# A minibinder for a bacterial growth inhibitor: interface review

The site on this growth inhibitor from the Terrabacteria group posed a mixed chemical problem. Its strands displayed aromatic and aliphatic side chains, while the surrounding loops presented charges and exposed backbone. A binder had to cover the nonpolar surface without leaving polar groups stripped of water and short of partners.

Target sequence: MMISSKPSIGDIWLAWVEFADHPNVGKVRPVVVIDVQNDTCTVVAAKITSKNLEVDSSGKCIPILDWATYGLRRPSYIRLDQKLELSFEKLLRDAPIGRLSRIYLDVISDALNNL

Starting binder, 68 residues: HPRLSATEKVALMHRIIAQAEAELKGLQADLAASTSKVNRKDLKDEITDTKYDLKEYHELLAEFKAQQ

Co-folded model of the target and the binder:
């Protein structure tokens, strides 16, 4: 069995994400790791979506203009208003599919700190 | 806190594919029954998305099988 990479803040992972009201039903989708909780072997992550977004006056929806450089297959958006906590088991593949640049990490950090 | 093994990932992908196939079948039945122009467009879009997801899921399944 090969040893998988540990998740790090800023990683983009493919993850099994269950729907909130439908246990064991969900989709595989990319997520960006916002925090790593080693005590529980979980990450706090934000969904990455490719669908058109409603207007978000809070600034919690961040477009990824250079999506292909991060291993994404379509124009994508980080949904900071749709955070989730995922067990490490939900992170598929043995490594992240990409890692956000510092510019995006700074934008995310600023958005999270406005609380 | 171990991650899933390749064998466990294969089993997971089989379940995810089965769920997506059932969803696709339901969407296609709903489309066949629908007469609303707006609802039919939404259903066609969902069908297209589900078919794309299935293609990606089969690619992941093949990747994980190669790791066994």
């Amino acid at each position: 069995m090969m040893i998988s990479s540990k998740p790090s803040i800023g990683d983009i992972w493919l993850a099994w994400v269950e729907f909130a009201d439908h246990p064991n039903v969900g989709k595989v989708r990319p997520v960006v790791v916002i925090d790593v909780q080693n005590d529980t072997c979980t990450v706090v992550a934000a969904k990455i979506t490719s669908k058109n977004l409603e207007v978000d006056s809070s600034g919690k929806c961040i477009p990824i203009l250079d999506w292909a450089t991060y291993g994404l297959r379509r124009p994508s958006y980080i949904r900071l208003d749709q955070k989730l906590e995922l067990s490490f088991e939900k992170l598929l593949r043995d490594a992240p599919i990409g890692r956000l640049s510092r510019i995006y990490l700074d934008v995310i950090s600023d958005a999270l700190n406005n609380l | 806190h171990p991650r899933l093994s390749a064998t466990e990932k294969v089993a997971l992908m089989h379940r995810i594919i089965a769920q997506a196939e059932a969803e696709l079948k339901g969407l296609q039945a709903d489309l066949a029954a629908s007469t609303s122009k707006v609802n039919r467009k939404d259903l066609k879009d969902e069908i297209t998305d589900t078919k794309y997801d299935l293609k990606e899921y089969h690619e992941l399944l093949a990747e994980f099988k190669a790791q066994q």

All structures and binding effects described here were predicted by computation, and none was measured. Each step mutated the current lead, meaning the best design up to that point. Residues belong to the binder unless marked as the target's.

## The N-terminal loop and the helix contacts around target Arg93

Step 1 applied p.Lys9Ile/p.Leu12Lys/p.Gln19Met to the first helix. Lys9 had formed a salt bridge with target Asp94 and a hydrogen bond to the backbone of target Arg93. Leu12 had grazed target Leu92, and Gln19 had bonded to the backbone of target Asn24. Predicted affinity fell sharply, and no reliable binding pose emerged. Losing polar anchors while placing a charge beside a leucine may have been responsible.

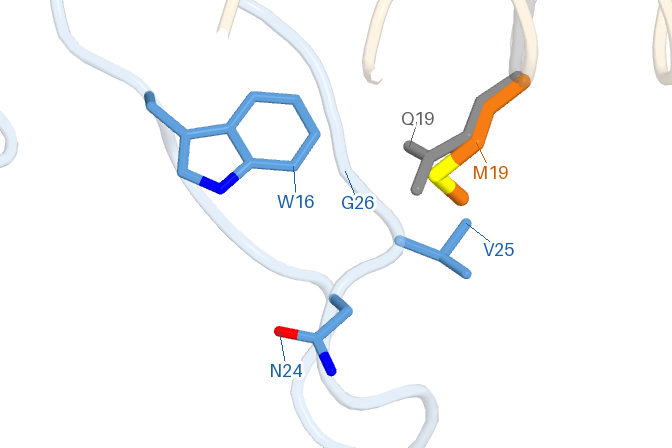
Mutation p.Gln19Met, overlaid on the earlier pose near target Trp16, Asn24 and Val25, with the old side chain gray, the new one orange and target residues blue. Here and below, any dashes link polar atoms that lie close in one sampled model; a bond that most other predictions lack is treated as absent in the text.

Step 2 combined p.Arg3Gln/p.Lys9Ile/p.Leu60Phe. From the N-terminal loop, Arg3 had rested against target Ser4, Trp13, Phe88 and Leu91 and hydrogen-bonded to the target backbone at Ser5, Phe88, Leu91 and Arg93. Lys9 had held target Arg93 and Asp94, while Leu60, in the second helix, had touched target Leu14 and Arg93. Predicted affinity was much lower, and the binder could not be placed with confidence. Glutamine probably could not reproduce arginine's network, although the other mutations may have contributed.

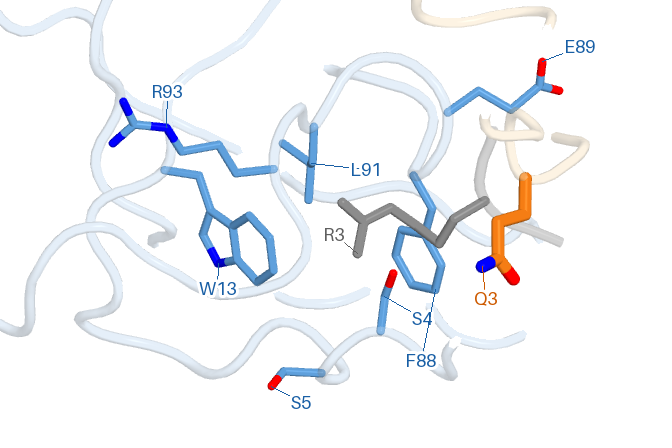
Mutation p.Arg3Gln on the earlier pose, among target Ser4, Ser5, Trp13, Phe88, Leu91 and Arg93.

In step 3, p.Leu4Phe/p.Tyr57Ser/p.Leu60Arg altered the loop and second helix. Leu4 had leaned on target Glu89, Tyr57 had packed against target Val28 and bonded to its backbone, and Leu60 had met target Leu14 and Arg93. A large fall in predicted affinity followed, leaving the pose uncertain. Serine likely lacked tyrosine's reach, and Arg60 may have been repelled by target Arg93.

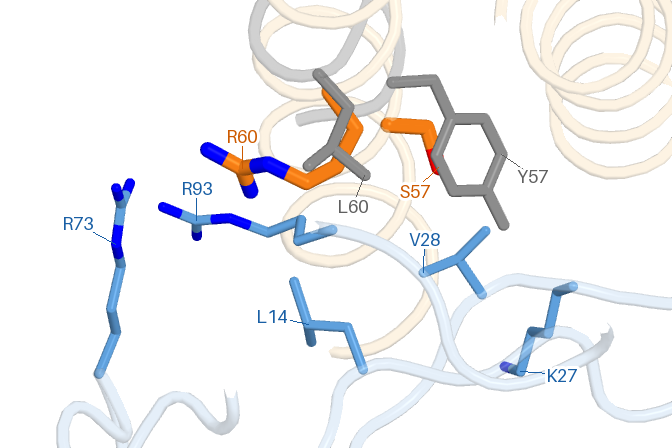
Mutations p.Leu60Arg/p.Tyr57Ser with target Leu14, Val28, Arg73 and Arg93.

Step 4, p.Glu63Tyr, replaced a second-helix glutamate that had formed a salt bridge with target Arg93. Predicted affinity fell. Tyr63 packed against that arginine, and Lys9 and Phe64 gained contact with target Leu92, but Lys9 lost its bridge to target Asp94. The added packing apparently did not repay the lost charge pairing.

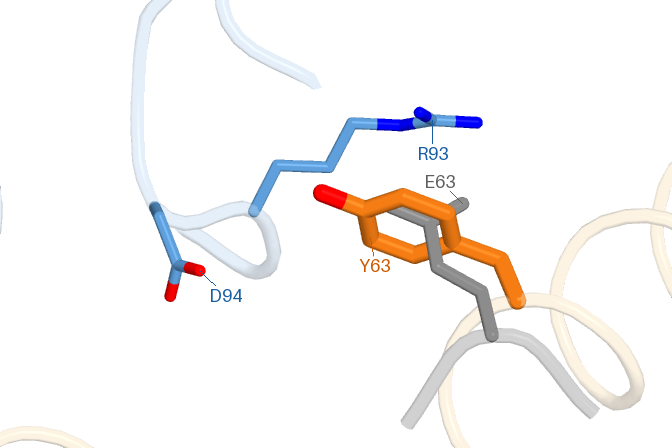
Mutation p.Glu63Tyr beside target Arg93 and Asp94.

Step 5 made p.Arg3Ile alone, removing the side chain that had lain against target Trp13 and Phe88 and bonded to the nearby backbone. Predicted affinity was lower, with no dependable pose. An isoleucine side chain cannot donate hydrogen bonds, which likely explained the loss.

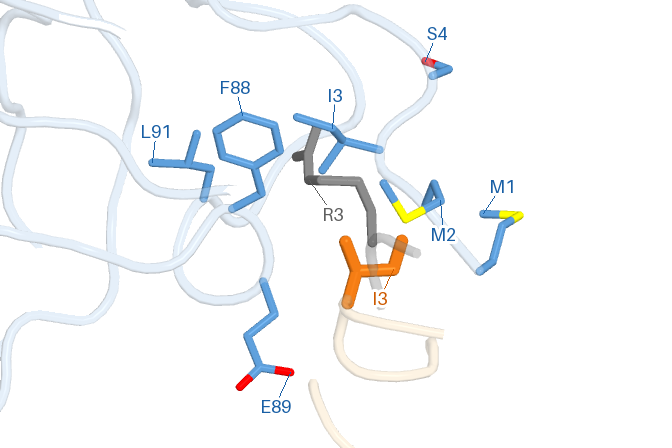
Mutation p.Arg3Ile near target Met2, Ser4, Phe88 and Leu91.

Step 6 introduced acids through p.Arg3Glu/p.Leu60Glu/p.Phe64Asp. Arg3 had bonded to the target backbone, and both Leu60 and Phe64 had rested on target Arg93. Predicted affinity fell steeply, and the complex could not be modelled confidently. Carboxylates were presumably poor substitutes for both a hydrogen-bond donor and nonpolar packing, even near a target arginine.

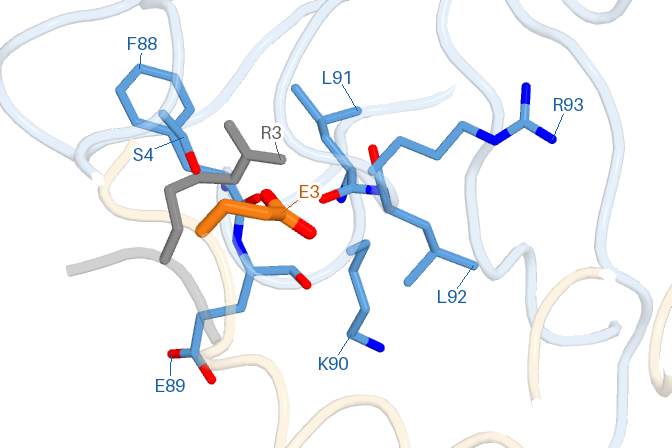
Mutation p.Arg3Glu superimposed on the earlier pose, with target Ser4, Phe88, Glu89 and Arg93.

Step 7, p.Arg3Val, again changed only the arginine that had linked the target's N-terminal segment to the region around target Phe88. The variant had lower predicted affinity. Val3 merely brushed target Ser4, although His1 picked up target Phe88. Together with step 5, this suggested that a branched hydrophobe could not replace arginine's length and hydrogen bonding.

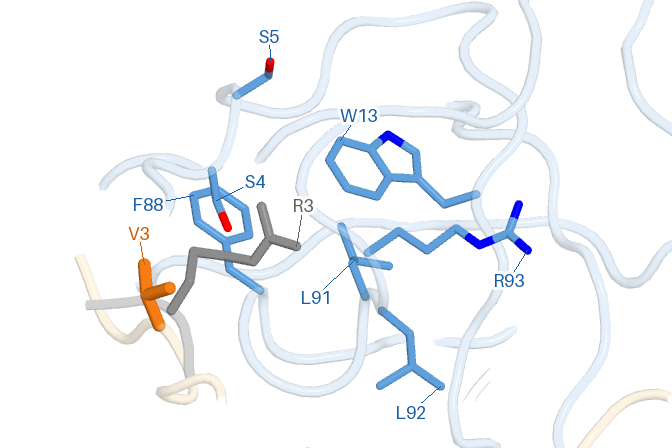
Mutation p.Arg3Val with target Ser4, Trp13, Phe88 and Leu91.

## The rim at target Cys41 and Asn24

Step 8 brought together p.His1Ser/p.Gln19His/p.Lys55Glu. His1 had touched target Cys41, Gln19 had bonded to the backbone of target Asn24, and Lys55 had no lasting target partner. Predicted affinity rose, and this variant became the current lead. His19 packed against target Val25, while Ser1 and Glu55 made no stable contact. Elsewhere, Pro2 settled on target Cys41 and Glu56 on target Arg73. The new packing may have helped, but no mutation could be credited individually.

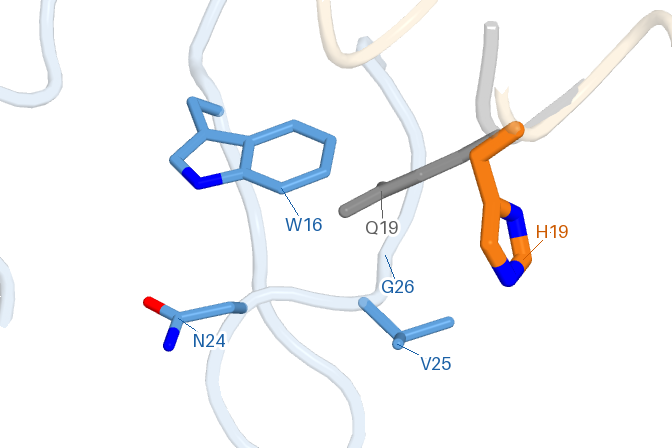
Mutation p.Gln19His beside target Trp16, Asn24, Val25 and Gly26.

Step 9 was p.Pro2Lys/p.His14Lys/p.Glu56Ala. Pro2 had contacted target Cys41 and Phe88 and shared a main-chain hydrogen bond with target Glu89. Glu56 had lain against target Arg73, whereas His14 had no regular contact. Predicted affinity came out lower. Lys2 kept only the main-chain bond, Lys14 and Ala56 did not engage the target, and Met13 reached target Val28. Lost packing at positions 2 and 56 was the plausible cost.

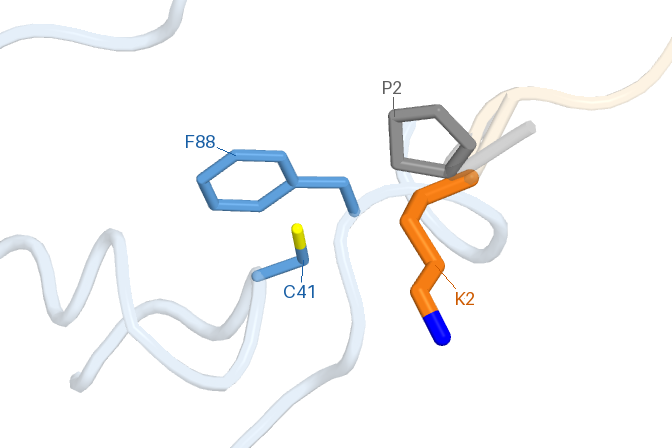
Mutation p.Pro2Lys next to target Cys41 and Phe88.

In step 10, p.Arg3Lys/p.Leu4Asn/p.Gln67His replaced the backbone-binding arginine, the leucine on target Glu89 and a glutamine just within reach of target Asp94. Predicted affinity was far lower. The binder shifted, none of the new residues held a contact, and Pro2 let go of target Cys41, Phe88 and Glu89. Met13 met target Val28, and Asp53 paired with target Arg74. Positive charge alone may not have sufficed at position 3, though lysine was never tested separately.

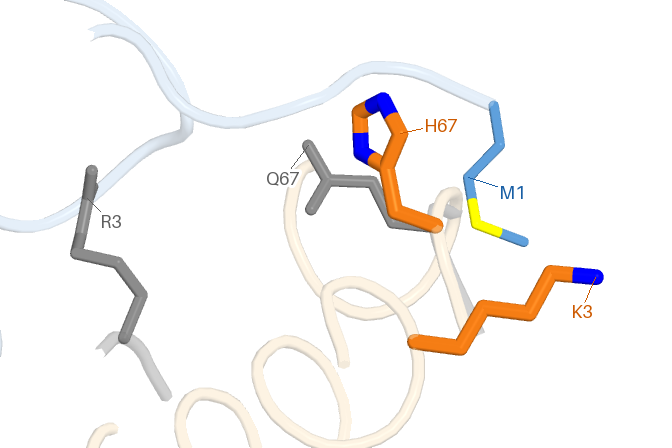
Mutations p.Arg3Lys/p.Gln67His near target Met1, with the old binder overlaid on the new pose.

## The strand surface and the basic loops

Step 11, p.Ile16Val, trimmed a carbon from a first-helix residue that had packed against target Trp16. Predicted affinity rose greatly, and the mutation joined the current lead. Val16 touched both target Trp16 and Val28, Leu12 packed against target Leu92, Met13 reached target Val28, and Asp49 bridged to target Arg74. Pro2 lost target Phe88, and Asp53 lost its bridge to target Lys27. The smaller side chain probably let the helix seat more closely on the strands.

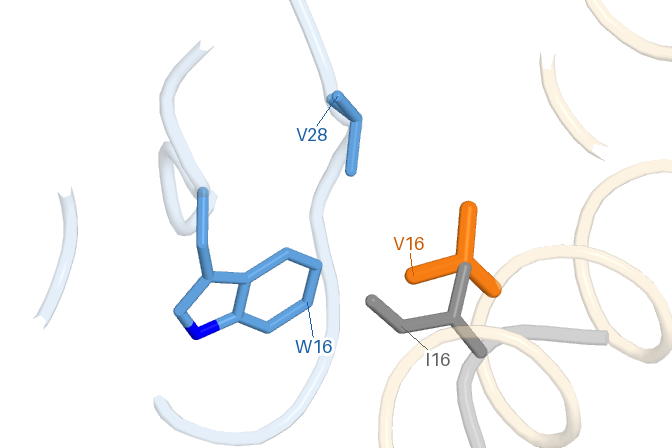
Mutation p.Ile16Val against target Trp16 and Val28.

Step 12 comprised p.Pro2Asn/p.Asp45Phe/p.Gln67Arg. Pro2 now had only its main-chain bond to target Glu89, Asp45 had no steady partner, and Gln67 had skimmed target Asp94. Predicted affinity was higher, so all three were carried forward. Asn2 kept the bond and touched target Cys41, Phe45 covered target Ser50 and Lys51, and Arg67 met target Met2 while forming a salt bridge with target Asp94. Arg3 also gained target Ser4, and Asp49 hydrogen-bonded to target Ser50. The shared benefit likely came from widening the interface.

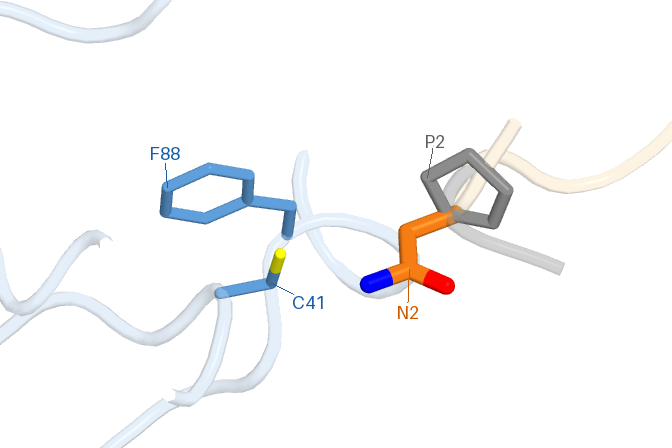
Mutation p.Pro2Asn with target Cys41 and Phe88.

Step 13, p.Glu59Asp, shortened a second-helix acid that had paired with target Arg73. Predicted affinity was essentially unchanged, and the current lead was kept. Asp59 made the same salt bridge, suggesting that the flexible arginine could accommodate either length.

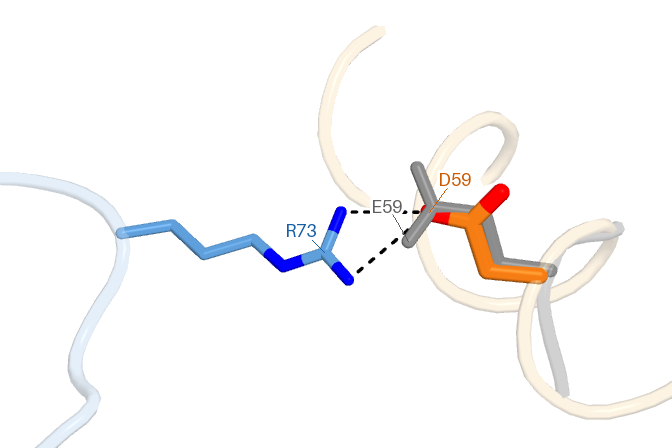
Mutation p.Glu59Asp beside target Arg73.

## The binder's C-terminal end and the contacts around target Leu92

Step 14 applied p.Leu60Phe/p.Glu63Leu/p.Arg67Ile. Leu60 had rested on target Leu14 and Arg93, Glu63 had paired with target Arg93, and Arg67 had engaged target Met2 and Asp94. Predicted affinity fell heavily, and no trustworthy pose was found. Removing the charge pairs was a likely cause, in line with step 4, and the bulkier Phe60 may also have fitted poorly.

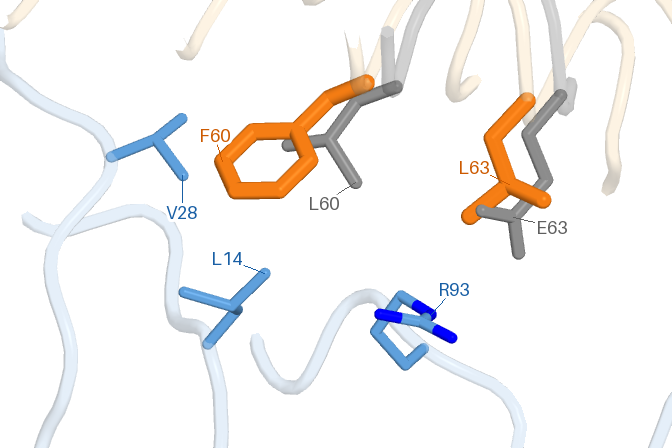
Mutations p.Leu60Phe/p.Glu63Leu near target Leu14, Val28 and Arg93.

Step 15 installed aromatic rings with p.Asn2Phe/p.Leu4Tyr/p.Lys9Tyr. Asn2 had contacted target Cys41 and Glu89, Leu4 had leaned on the same glutamate, and Lys9 now lay against target Leu92. The result was a much lower predicted affinity and an unresolved pose. The rings may have crowded the loop, but there were no reliable contacts to confirm this.

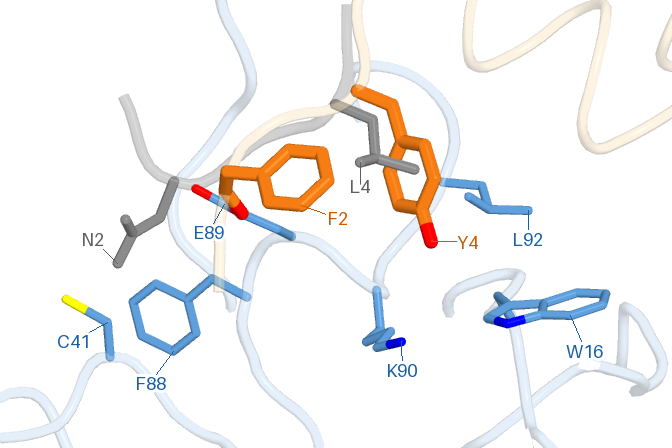
Mutations p.Leu4Tyr/p.Asn2Phe among target Cys41, Phe88, Glu89 and Leu92.

In step 16, p.Lys9Glu/p.Leu12Lys/p.Met13Ile changed the first helix's binding face. Lys9 had touched target Leu92, Leu12 target Trp16 and Leu92, and Met13 target Val28. Predicted affinity fell. All the new side chains contacted target Trp16, and Lys12 bridged to target Glu18 but sat near the like charge of target Lys90. Despite gains elsewhere, Asn2 lost its bond to target Glu89, and Arg3 lost target Ser4 and Ser5. Repulsion and a loosened loop may have outweighed the new contacts.

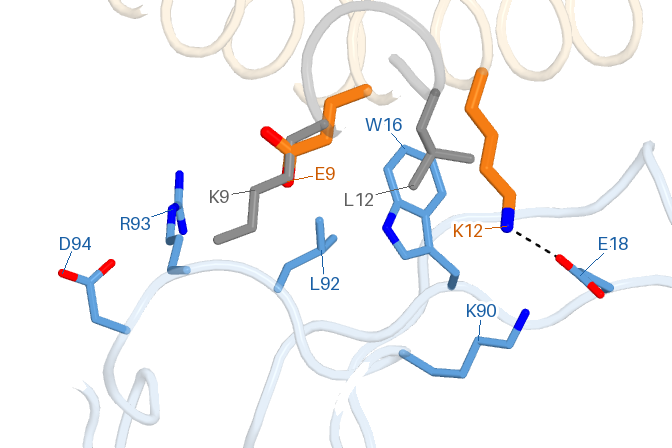
Mutations p.Leu12Lys/p.Lys9Glu with target Trp16, Glu18, Lys90 and Leu92.

Step 17 was p.Asn2Arg/p.Leu4Glu/p.Leu12Gly. Asn2 and Leu4 had both met target Glu89, and Leu12 had spanned target Trp16 and Leu92. Predicted affinity was markedly lower. The binder moved, Arg2 and Glu4 made no lasting contact, Gly12 scarcely reached target Trp16, and Arg3 lost target Ser4, Ser5 and Trp13. Glu4 may have been repelled by target Glu89, while glycine removed packing and probably weakened the helix.

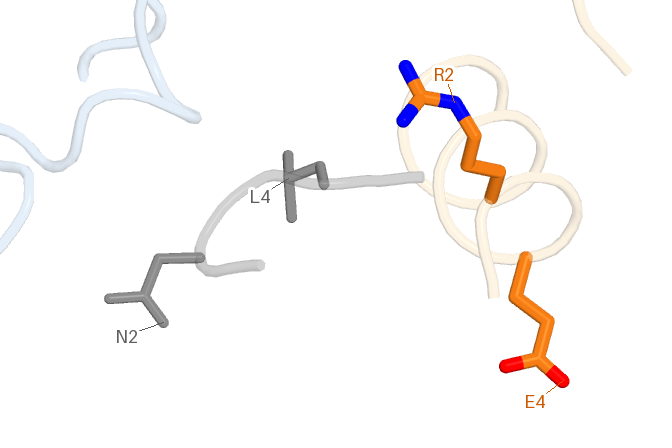
Mutations p.Asn2Arg/p.Leu4Glu, with the old binder overlaid on the new pose and no target residue near enough to draw.

## The whole interface

The best design was the lead from step 12, whose predicted affinity was far higher than that of the start. It carried p.His1Ser/p.Pro2Asn/p.Ile16Val/p.Gln19His/p.Asp45Phe/p.Lys55Glu/p.Gln67Arg, and its interface was modelled with confidence.

Final sequence: SNRLSATEKVALMHRVIAHAEAELKGLQADLAASTSKVNRKDLKFEITDTKYDLEEYHELLAEFKARQ

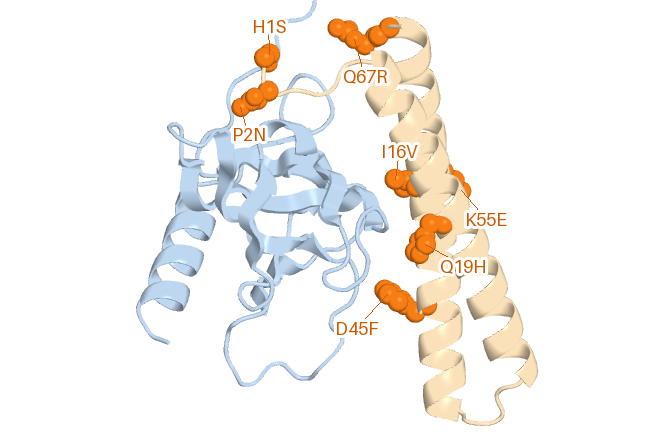
The final complex, with the target pale blue, the binder pale orange and side chains that differ from the start as orange spheres.

The predictions favored arginine at binder position 3, where it lay against target Trp13 and Phe88 and hydrogen-bonded to exposed backbone. Over target Trp16, Val28 and Leu92, they favored a closely fitting nonpolar face. Valine was strongly preferred to isoleucine at position 16, with Leu12, Met13 and Tyr57 packing nearby.

Along the second helix, the favored design matched the target's basic loops with acids: Asp42 and Glu46 for target Lys51, Asp49 and Asp53 for target Arg74, either acid at position 59 for target Arg73, and Glu63 for target Arg93, against which Leu60 and Phe64 also packed. Asn2, His19, Phe45 and Arg67 filled out the rim, although each was supported only as part of a group.

The predictions argued most directly against replacing Arg3 or giving up the Glu63 salt bridge. Evidence from combined mutations also discouraged charged or aromatic residues at position 60, lysine or glycine at position 12, and replacement of Leu4 or Lys9.